Mutating a minibinder against an ABM domain-containing protein

The target is an ABM domain-containing protein, or possibly one domain of it: MFGTIAKMKFKPGSVEKMQASMKEFEGRQVKGFLFNTVYRSQADPDEVWLVIGFEDEASYRANADNPETDRMARQMQEMMVAPPEWHDGEIVSMQRAEDRART

The starting binder is: SPLAEAARRAARRLRELEEAFERVLAAGLPPAETLRRLQRLKREITELIGEYERVMAEHPEQIDAEAARVLHNLYLFRRILKHHVIYYELKV

The predicted pose of the binder on its target:
């Protein structure tokens, strides 16, 4: 599993527009896509952390190079005050609450 | 090995490009000049990726975790440049 944690800073009041844009992409089928989770920082309501996971690095790279992803990136950046900060990495562990409850 | 030498050259060249990128951002240039310099760096990293991928394709049996990590770092930097280019295109 491979993915990123991206820090994004939005123009004041724009996070709600970002949420609407993310809903537009929820129905897309992307090869190797596993999940995304979006955090809004408690310390800064205009700062967002996007967490994305893919089955492998190859599927992650194929999505990053997809022209549709470029279109989405441009739409997102119109609402931002700086380019995203990307923190790519291997996903070495993922657990859910039902997994922990079974001890 | 030929791939190990290519990986060391690519990693060194990447560091040079990263330093140039930091200087471009620190320079306080007008958005149009910043964009031109970022586009040049994006062409340079794209060329470096192509060179490194050709060596990998010529020596597939030499691909190891180090060689793959070098390629990943090249792709990451190209992605960083791409998003900075997008940002400055919207400002011009």
């Amino acid at each position: 599993m491979f993915g990123t944690i991206a820090k994004m800073k939005f123009k004041p009041g724009s996070v709600e527009k970002m949420q609407a844009s993310m809903k537009e992409f929820e129905g897309r089928q992307v090869k190797g896509f596993l999940f995304n989770t979006v955090y809004r920082s408690q310390a800064d309501p205009d700062e967002v952390w996007l967490v994305i996971g893919f089955e492998d690095e190859a599927s992650y790279r194929a999505n990053a190079d997809n022209p549709e992803t470029d279109r989405m990136a441009r739409q997102m950046q119109e609402m931002m005050v700086a380019p995203p900060e990307w923190h790519d990495g291997e996903i070495v562990s993922m657990q859910r609450a039902e997994d922990r409850a079974r001890t | 090995s030929p791939l190990a030498e290519a990986a060391r050259r690519a990693a060194r060249r990447l560091r040079e490009l990263e330093e140039a990128f930091e200087r471009v951002l620190a320079a306080g240039l007008p958005p149009a000049e910043t964009l031109r310099r970022l586009q040049r760096l994006k062409r340079e990293i794209t060329e470096l990726i192509g060179e490194y991928e050709r060596v990998m394709a010529e020596h597939p049996e030499q691909i190891d975790a180090e060689a793959a990590r070098v390629l990943h770092n090249l792709y990451l930097f190209r992605r960083i440049l791409k998003h900075h280019v997008i940002y400055y295109e919207l400002k011009v």

All structures and effects described here come from a structural model, so they are plausible predictions that no experiment has checked.

Round 1 is H84W+I86S+E89W, all in the binder's third helix. His84 rests on the target's Pro83, Ile86 lies against its Arg74 and Gln77, and Glu89 forms a salt bridge with that same arginine. Computed binding goes down sharply, and the model cannot place the binder reliably. Losing both a greasy contact and a charge pair at Arg74 may be responsible.

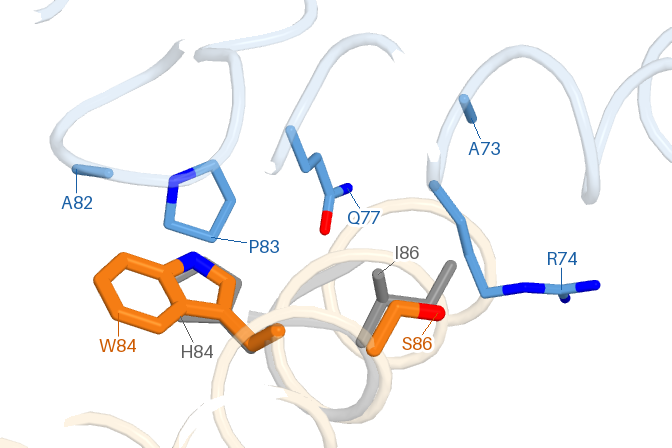
I86S and H84W near target Arg74, Gln77 and Pro83, with old side chains gray, new ones orange and target residues blue. Here and below, any dashes link polar atoms that lie close in one sampled model; the text goes by what most predictions agree on, which may be fewer bonds.

Round 2 tries H84V alone, replacing the ring that touches target Pro83. It scores below the starting design, with no dependable pose. A short, branched valine may cover proline less well than a flat ring, and it is a mediocre helix former.

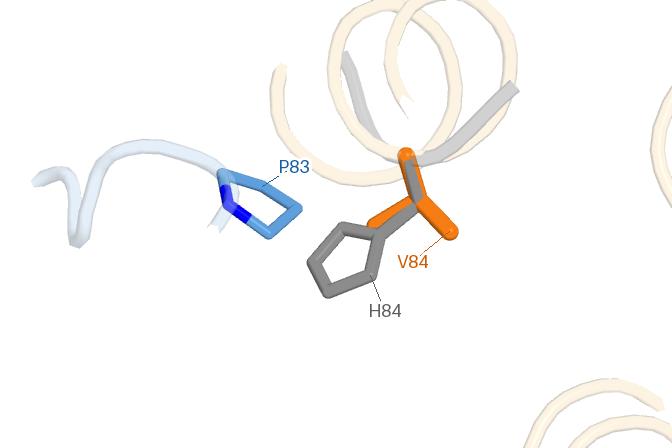
H84V beside target Pro83.

In round 3 the mutations are R79E+K82Y+Y87A. Arg79 hydrogen-bonds to target Tyr60, lies on Trp86 and pairs with Asp88. Lys82 engages the target's Asp70 and Ala64 backbone, while Tyr87 covers its Val81–Pro83 loop. Predicted affinity decreases steeply and the docking becomes uncertain. Much is removed at once, and a glutamate facing Asp88 would probably be repelled.

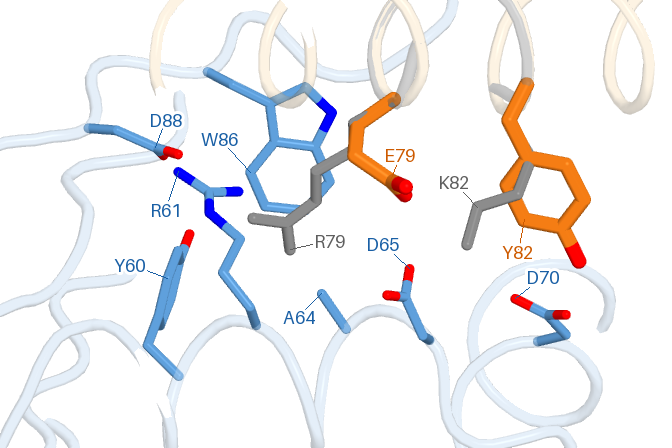
R79E and K82Y, laid onto the earlier pose, near target Tyr60, Asp70, Trp86 and Asp88.

Round 4 combines L76I+R78M+H84G. Leu76 only grazes target Trp86 and Asp88, Arg78 pairs with target Asp65, and His84 meets the target's Pro83. The variant scores far below the start and has no settled placement. Glycine could loosen the helix and methionine cannot make a salt bridge, but their effects are inseparable here.

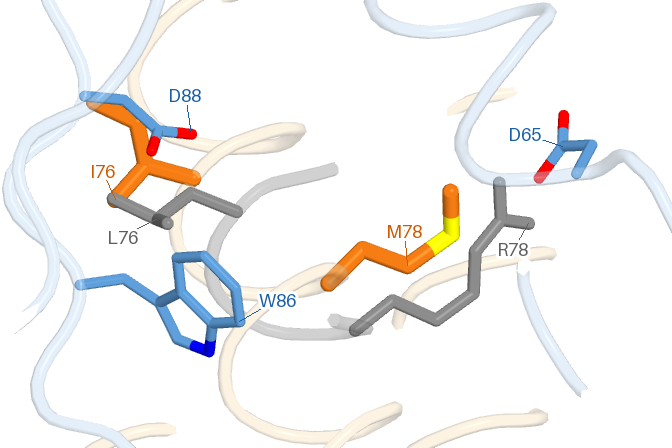
L76I and R78M near target Asp65, Trp86 and Asp88.

Round 5 brings H83F+H84Y+Y87Q. His83 hydrogen-bonds to target Gln77 and contacts Pro84 and Trp86, while His84 and Tyr87 lie on the target's Val81–Pro83 loop. Computed binding stays about level, so the starting binder remains the working design. Phe83 sits against target Gln77 and Ala82–Pro84, Tyr84 keeps the proline contact, and Gln87 hardly reaches Gln77. Binder His72 also loses target Phe2 and Glu57. Gains and losses may be cancelling.

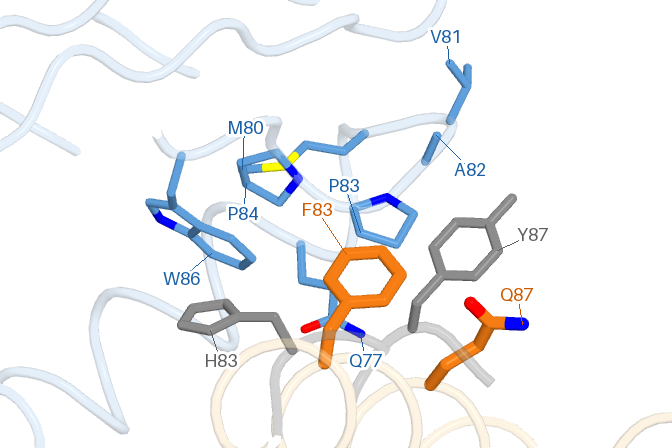
H83F and Y87Q near target Gln77, Ala82, Pro83 and Pro84.

R79Q+H84F+L90F makes up round 6, altering the arginine at target Tyr60, Trp86 and Asp88, the histidine on Pro83, and a leucine against target Gln77 and Glu78. Predicted affinity decreases greatly. With no trustworthy pose to inspect, the lost charge at binder position 79 is only one suspect.

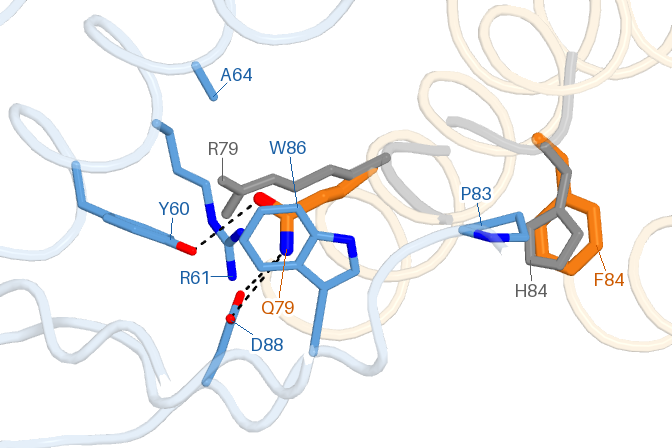
R79Q and H84F near target Tyr60, Pro83, Trp86 and Asp88.

Round 7, R79H+I86M+Y87E, changes that arginine again, along with the isoleucine on target Arg74 and Gln77 and the tyrosine on the target's proline-bearing loop. Computed binding goes far down, leaving the binder's position unresolved. Histidine is shorter than arginine and mostly neutral, so it may not reach or satisfy target Asp88.

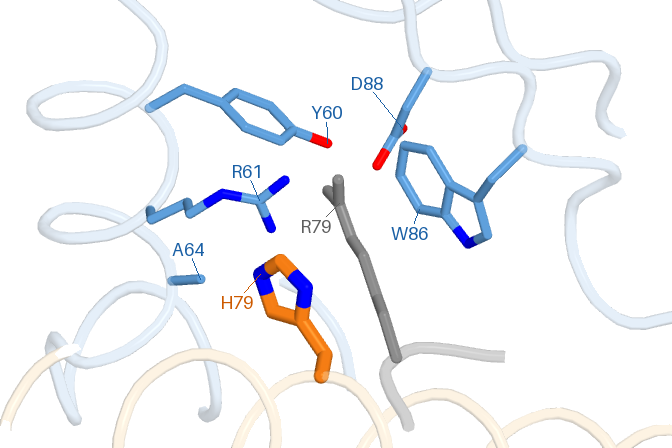
R79H among target Tyr60, Trp86 and Asp88.

Round 8 tests R79Y by itself, at the same site between target Tyr60, Trp86 and Asp88. Predicted affinity is essentially unchanged, and the mutation is not kept. Tyr79 gives up the hydrogen bond and salt bridge but lies against target Ala64 and Trp86, while binder Leu76 settles onto Asp88. Aromatic packing can apparently compensate for the charge here.

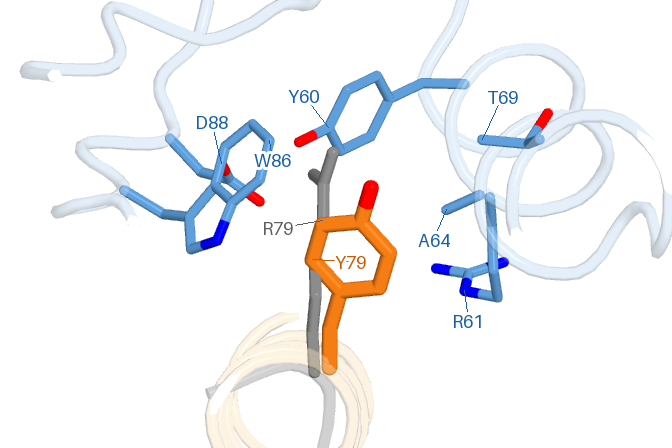
R79Y near target Tyr60, Ala64, Trp86 and Asp88.

Round 9 is H83W, replacing the histidine that bonds to target Gln77 and touches Pro84 and Trp86. Computed binding goes up, and this becomes the working design. The hydrogen bonds to Gln77 disappear, but the indole reaches target Ala73 and Met76 while still touching Gln77, Pro84 and Trp86. Filling this largely nonpolar hollow is probably worth more than the polar contacts it costs.

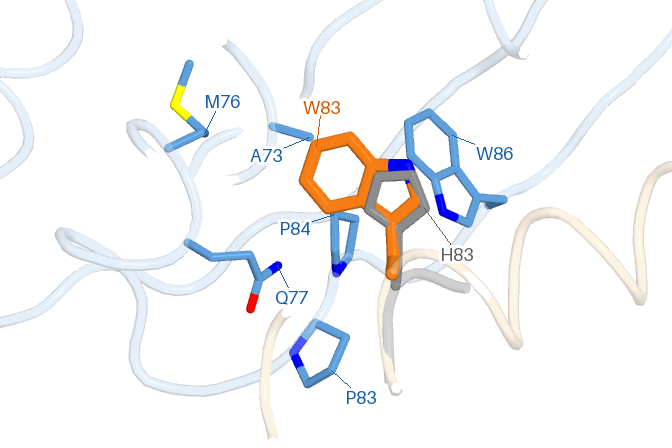
H83W among target Ala73, Met76, Gln77, Pro84 and Trp86.

Round 10 applies R78K+R79K+H84W to the arginines paired with target Asp65 and Asp88 and the histidine on Pro83. The variant scores above the working design and replaces it. Both lysines keep their salt bridges, Lys79 still bonds to target Tyr60 and touches Trp86, and Trp84 rests on Pro83. These contacts are so similar that they do not explain the gain, though they suggest H84W was not the main problem in round 1.

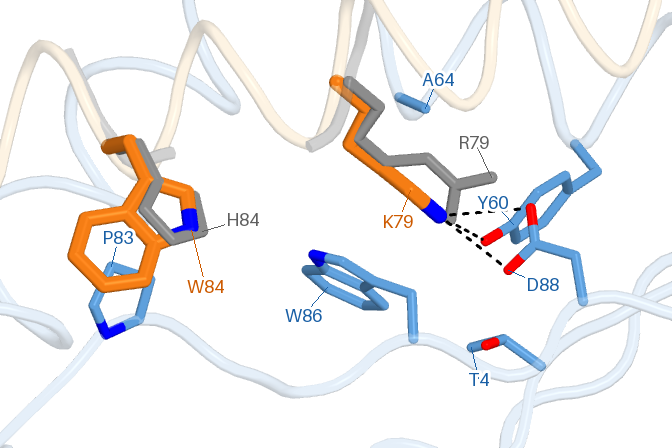
R79K and H84W near target Tyr60, Pro83, Trp86 and Asp88.

In round 11, K79M swaps the lysine at target Tyr60, Trp86 and Asp88 for a neutral chain of similar length. Predicted affinity decreases. Met79 retains only the Trp86 contact. The likely reason is that it loses the amine's polar interactions without offering the broad ring that let tyrosine break even.

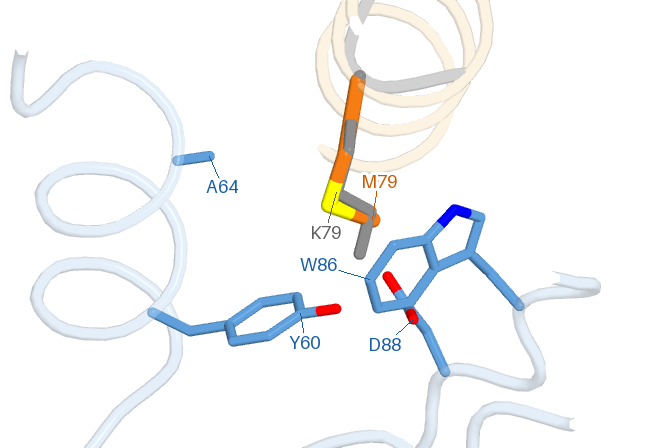
K79M near target Tyr60, Trp86 and Asp88.

Round 12 introduces A68V+K78V+W84D. Ala68 just brushes target Glu57, Lys78 pairs with target Asp65, and Trp84 covers the target's Pro83. Computed binding goes down heavily, and no convincing complex emerges. Aspartate is a poor partner for a proline ring, and the added valines could also weaken the helix.

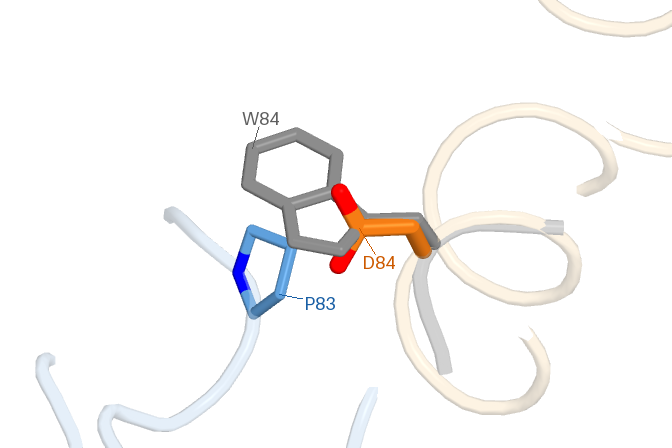
W84D beside target Pro83.

Round 13 makes Y87E alone, where the tyrosine now lies on target Gln77, Ala82 and Pro83. Predicted affinity increases, and the mutation is carried forward. Glu87 hydrogen-bonds to Gln77 and the binder shifts: its Trp83 backbone also bonds to Gln77, its Leu76 reaches target Trp86, and its His72 leaves target Phe2 and Glu57. The new bonds and reseating together may explain the gain. Y87E was also part of round 7, a reminder that a group's result says little about each member.

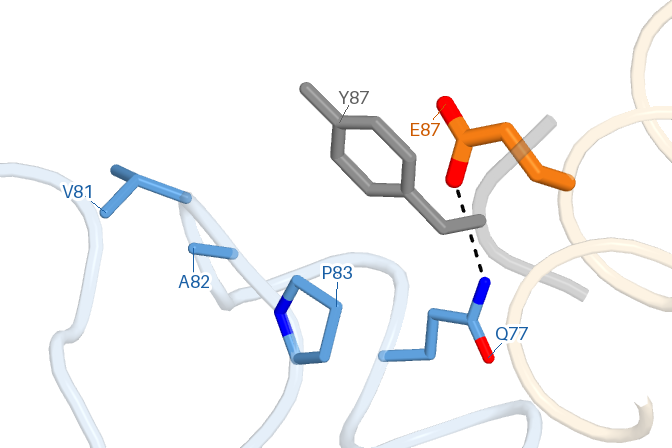
Y87E near target Gln77, Ala82 and Pro83.

Y75A+K79T+I86F follows in round 14. Tyr75 lies along target Arg61, Lys79 holds target Tyr60, Trp86 and Asp88, and Ile86 meets target Arg74 and Gln77. This scores well below the working design. Ala75 still touches Arg61 and Phe86 adds target Glu78, but Thr79 keeps only Trp86. That loss echoes the methionine result, although the smaller surface at binder position 75 may contribute.

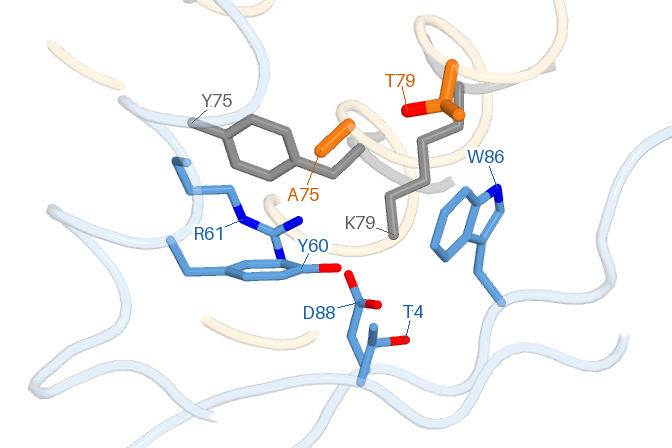
K79T and Y75A near target Tyr60, Arg61, Trp86 and Asp88.

Round 15 is H72L+L76M+L90A. His72 now scarcely meets target Asp88, Leu76 touches target Trp86, and Leu90 touches target Glu78. Computed binding goes down by a wide margin. The binder moves, putting Leu72 on target Phe2, Glu57 and Arg61 and Met76 on Asp88, while Ala90 contributes almost nothing. Binder Trp83 regains target Ala73 and Met76 but lets go of Gln77. New contacts at one end of the helix seem not to repay those lost at the other.

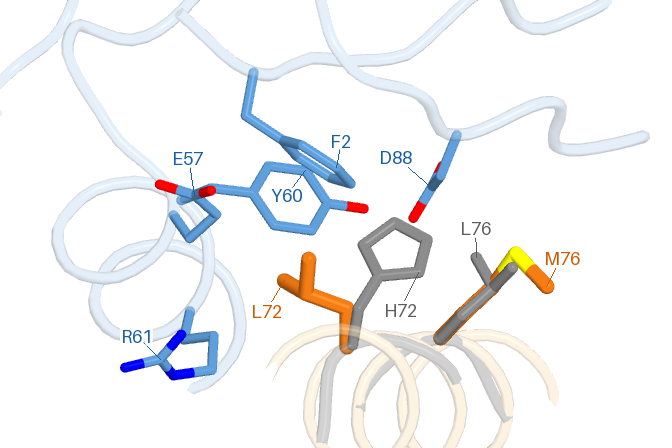
H72L and L76M, with the old binder laid onto the new pose, near target Phe2, Glu57, Arg61 and Asp88.

Round 16 tries K42Y+L76Y+L90Q. Lys42, in the second helix, has no stable contact with the target, while Leu76 and Leu90 touch target Trp86 and Glu78 respectively. Predicted affinity increases, making this the working design. Tyr76 lies on Trp86 and hydrogen-bonds to its backbone, and binder Ile80 joins it on that tryptophan, although Lys78 loses its bridge to target Asp65. Neither Tyr42 nor Gln90 holds the target steadily, which makes Tyr76 the likeliest contributor.

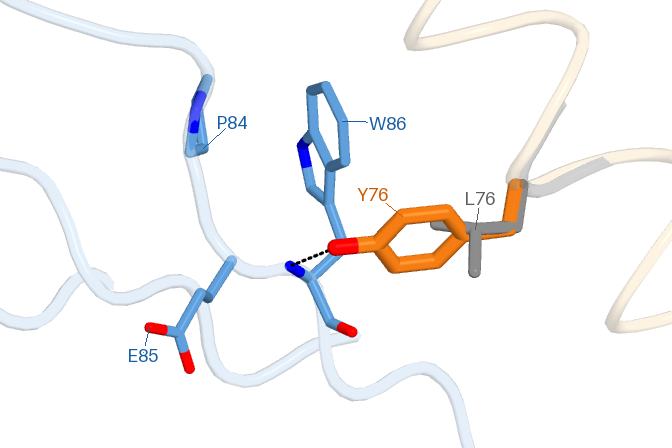
L76Y beside target Pro84, Glu85 and Trp86.

Round 17, Y76V, changes only the tyrosine that contacts target Trp86 and its backbone. Computed binding goes down. Val76 makes no lasting contact, and binder Ile80 comes off Trp86 too. This supports a real role for Tyr76, which probably has both the length to reach the target's strand and the hydroxyl to bond with it.

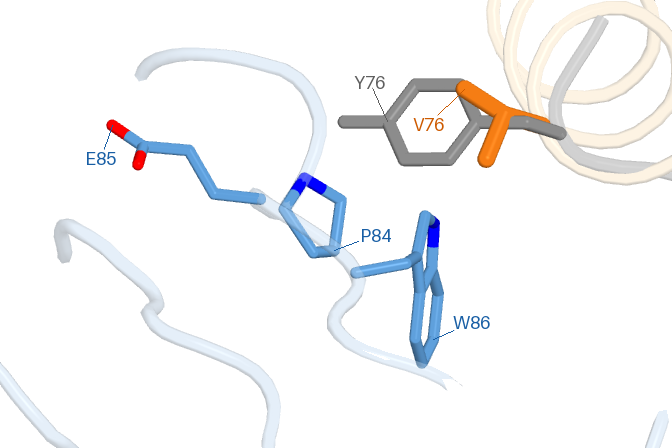
Y76V beside target Pro84, Glu85 and Trp86.

Round 18 combines K79R+I86L+E87L, replacing the lysine paired with target Asp88, the isoleucine on target Arg74 and Gln77, and the glutamate bonded to Gln77. The variant scores far below the working design. Arg79 preserves the lysine's contacts, but Leu86 moves from Gln77 toward target Asp70, Leu87 can bond to Gln77 only through its backbone, and binder Tyr76 loses its hydrogen bond to target Trp86. Several small disturbances may add up.

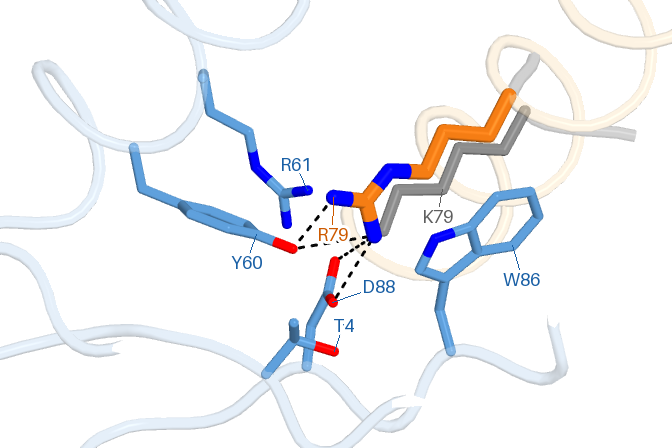
K79R near target Tyr60, Arg61, Trp86 and Asp88.

The best design is the one from round 16, carrying K42Y+L76Y+R78K+R79K+H83W+H84W+Y87E+L90Q. It scores far above the start and has a confidently modelled interface: SPLAEAARRAARRLRELEEAFERVLAAGLPPAETLRRLQRLYREITELIGEYERVMAEHPEQIDAEAARVLHNLYYFKKILKWWVIEYEQKV

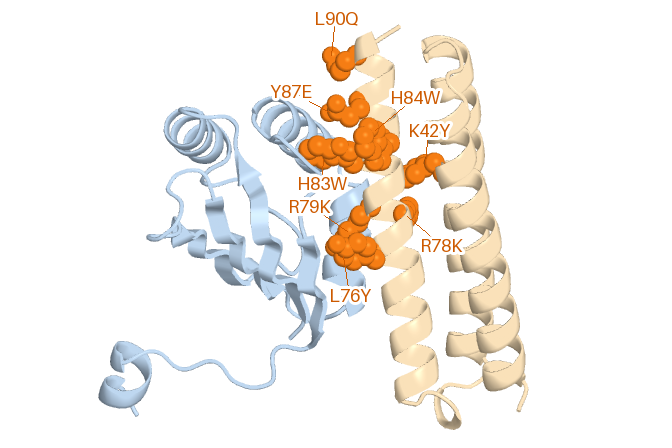
The whole final complex, with the target pale blue, the binder pale orange and the mutated side chains as orange spheres.

The predictions favor a single binder helix that grips the target at Trp86, Gln77 and the Met80–Pro84 loop. The clearest preferences are for tryptophan at binder position 83 to cover that loop, tyrosine at 76 to meet Trp86 and its backbone, and glutamate at 87 to bond with Gln77. Lysine at 79 suits the target's Tyr60, Trp86 and Asp88, even with target Arg61 nearby, and arginine or tyrosine can also serve. Never tested singly, but retained throughout, are binder Tyr75 on target Arg61, Ile80 on Pro83 and Trp86, Ile86 on Arg74 and Gln77, and the salt bridges from Lys82 to Asp70 and Glu89 to Arg74.

The predictions disfavor valine at binder positions 76 and 84, where aromatic rings fare better, and methionine at 79. More tentatively, they argue against short or acidic residues at 79 and 84 and against replacing Ile86, since every such variant has much weaker computed binding, though always alongside other mutations.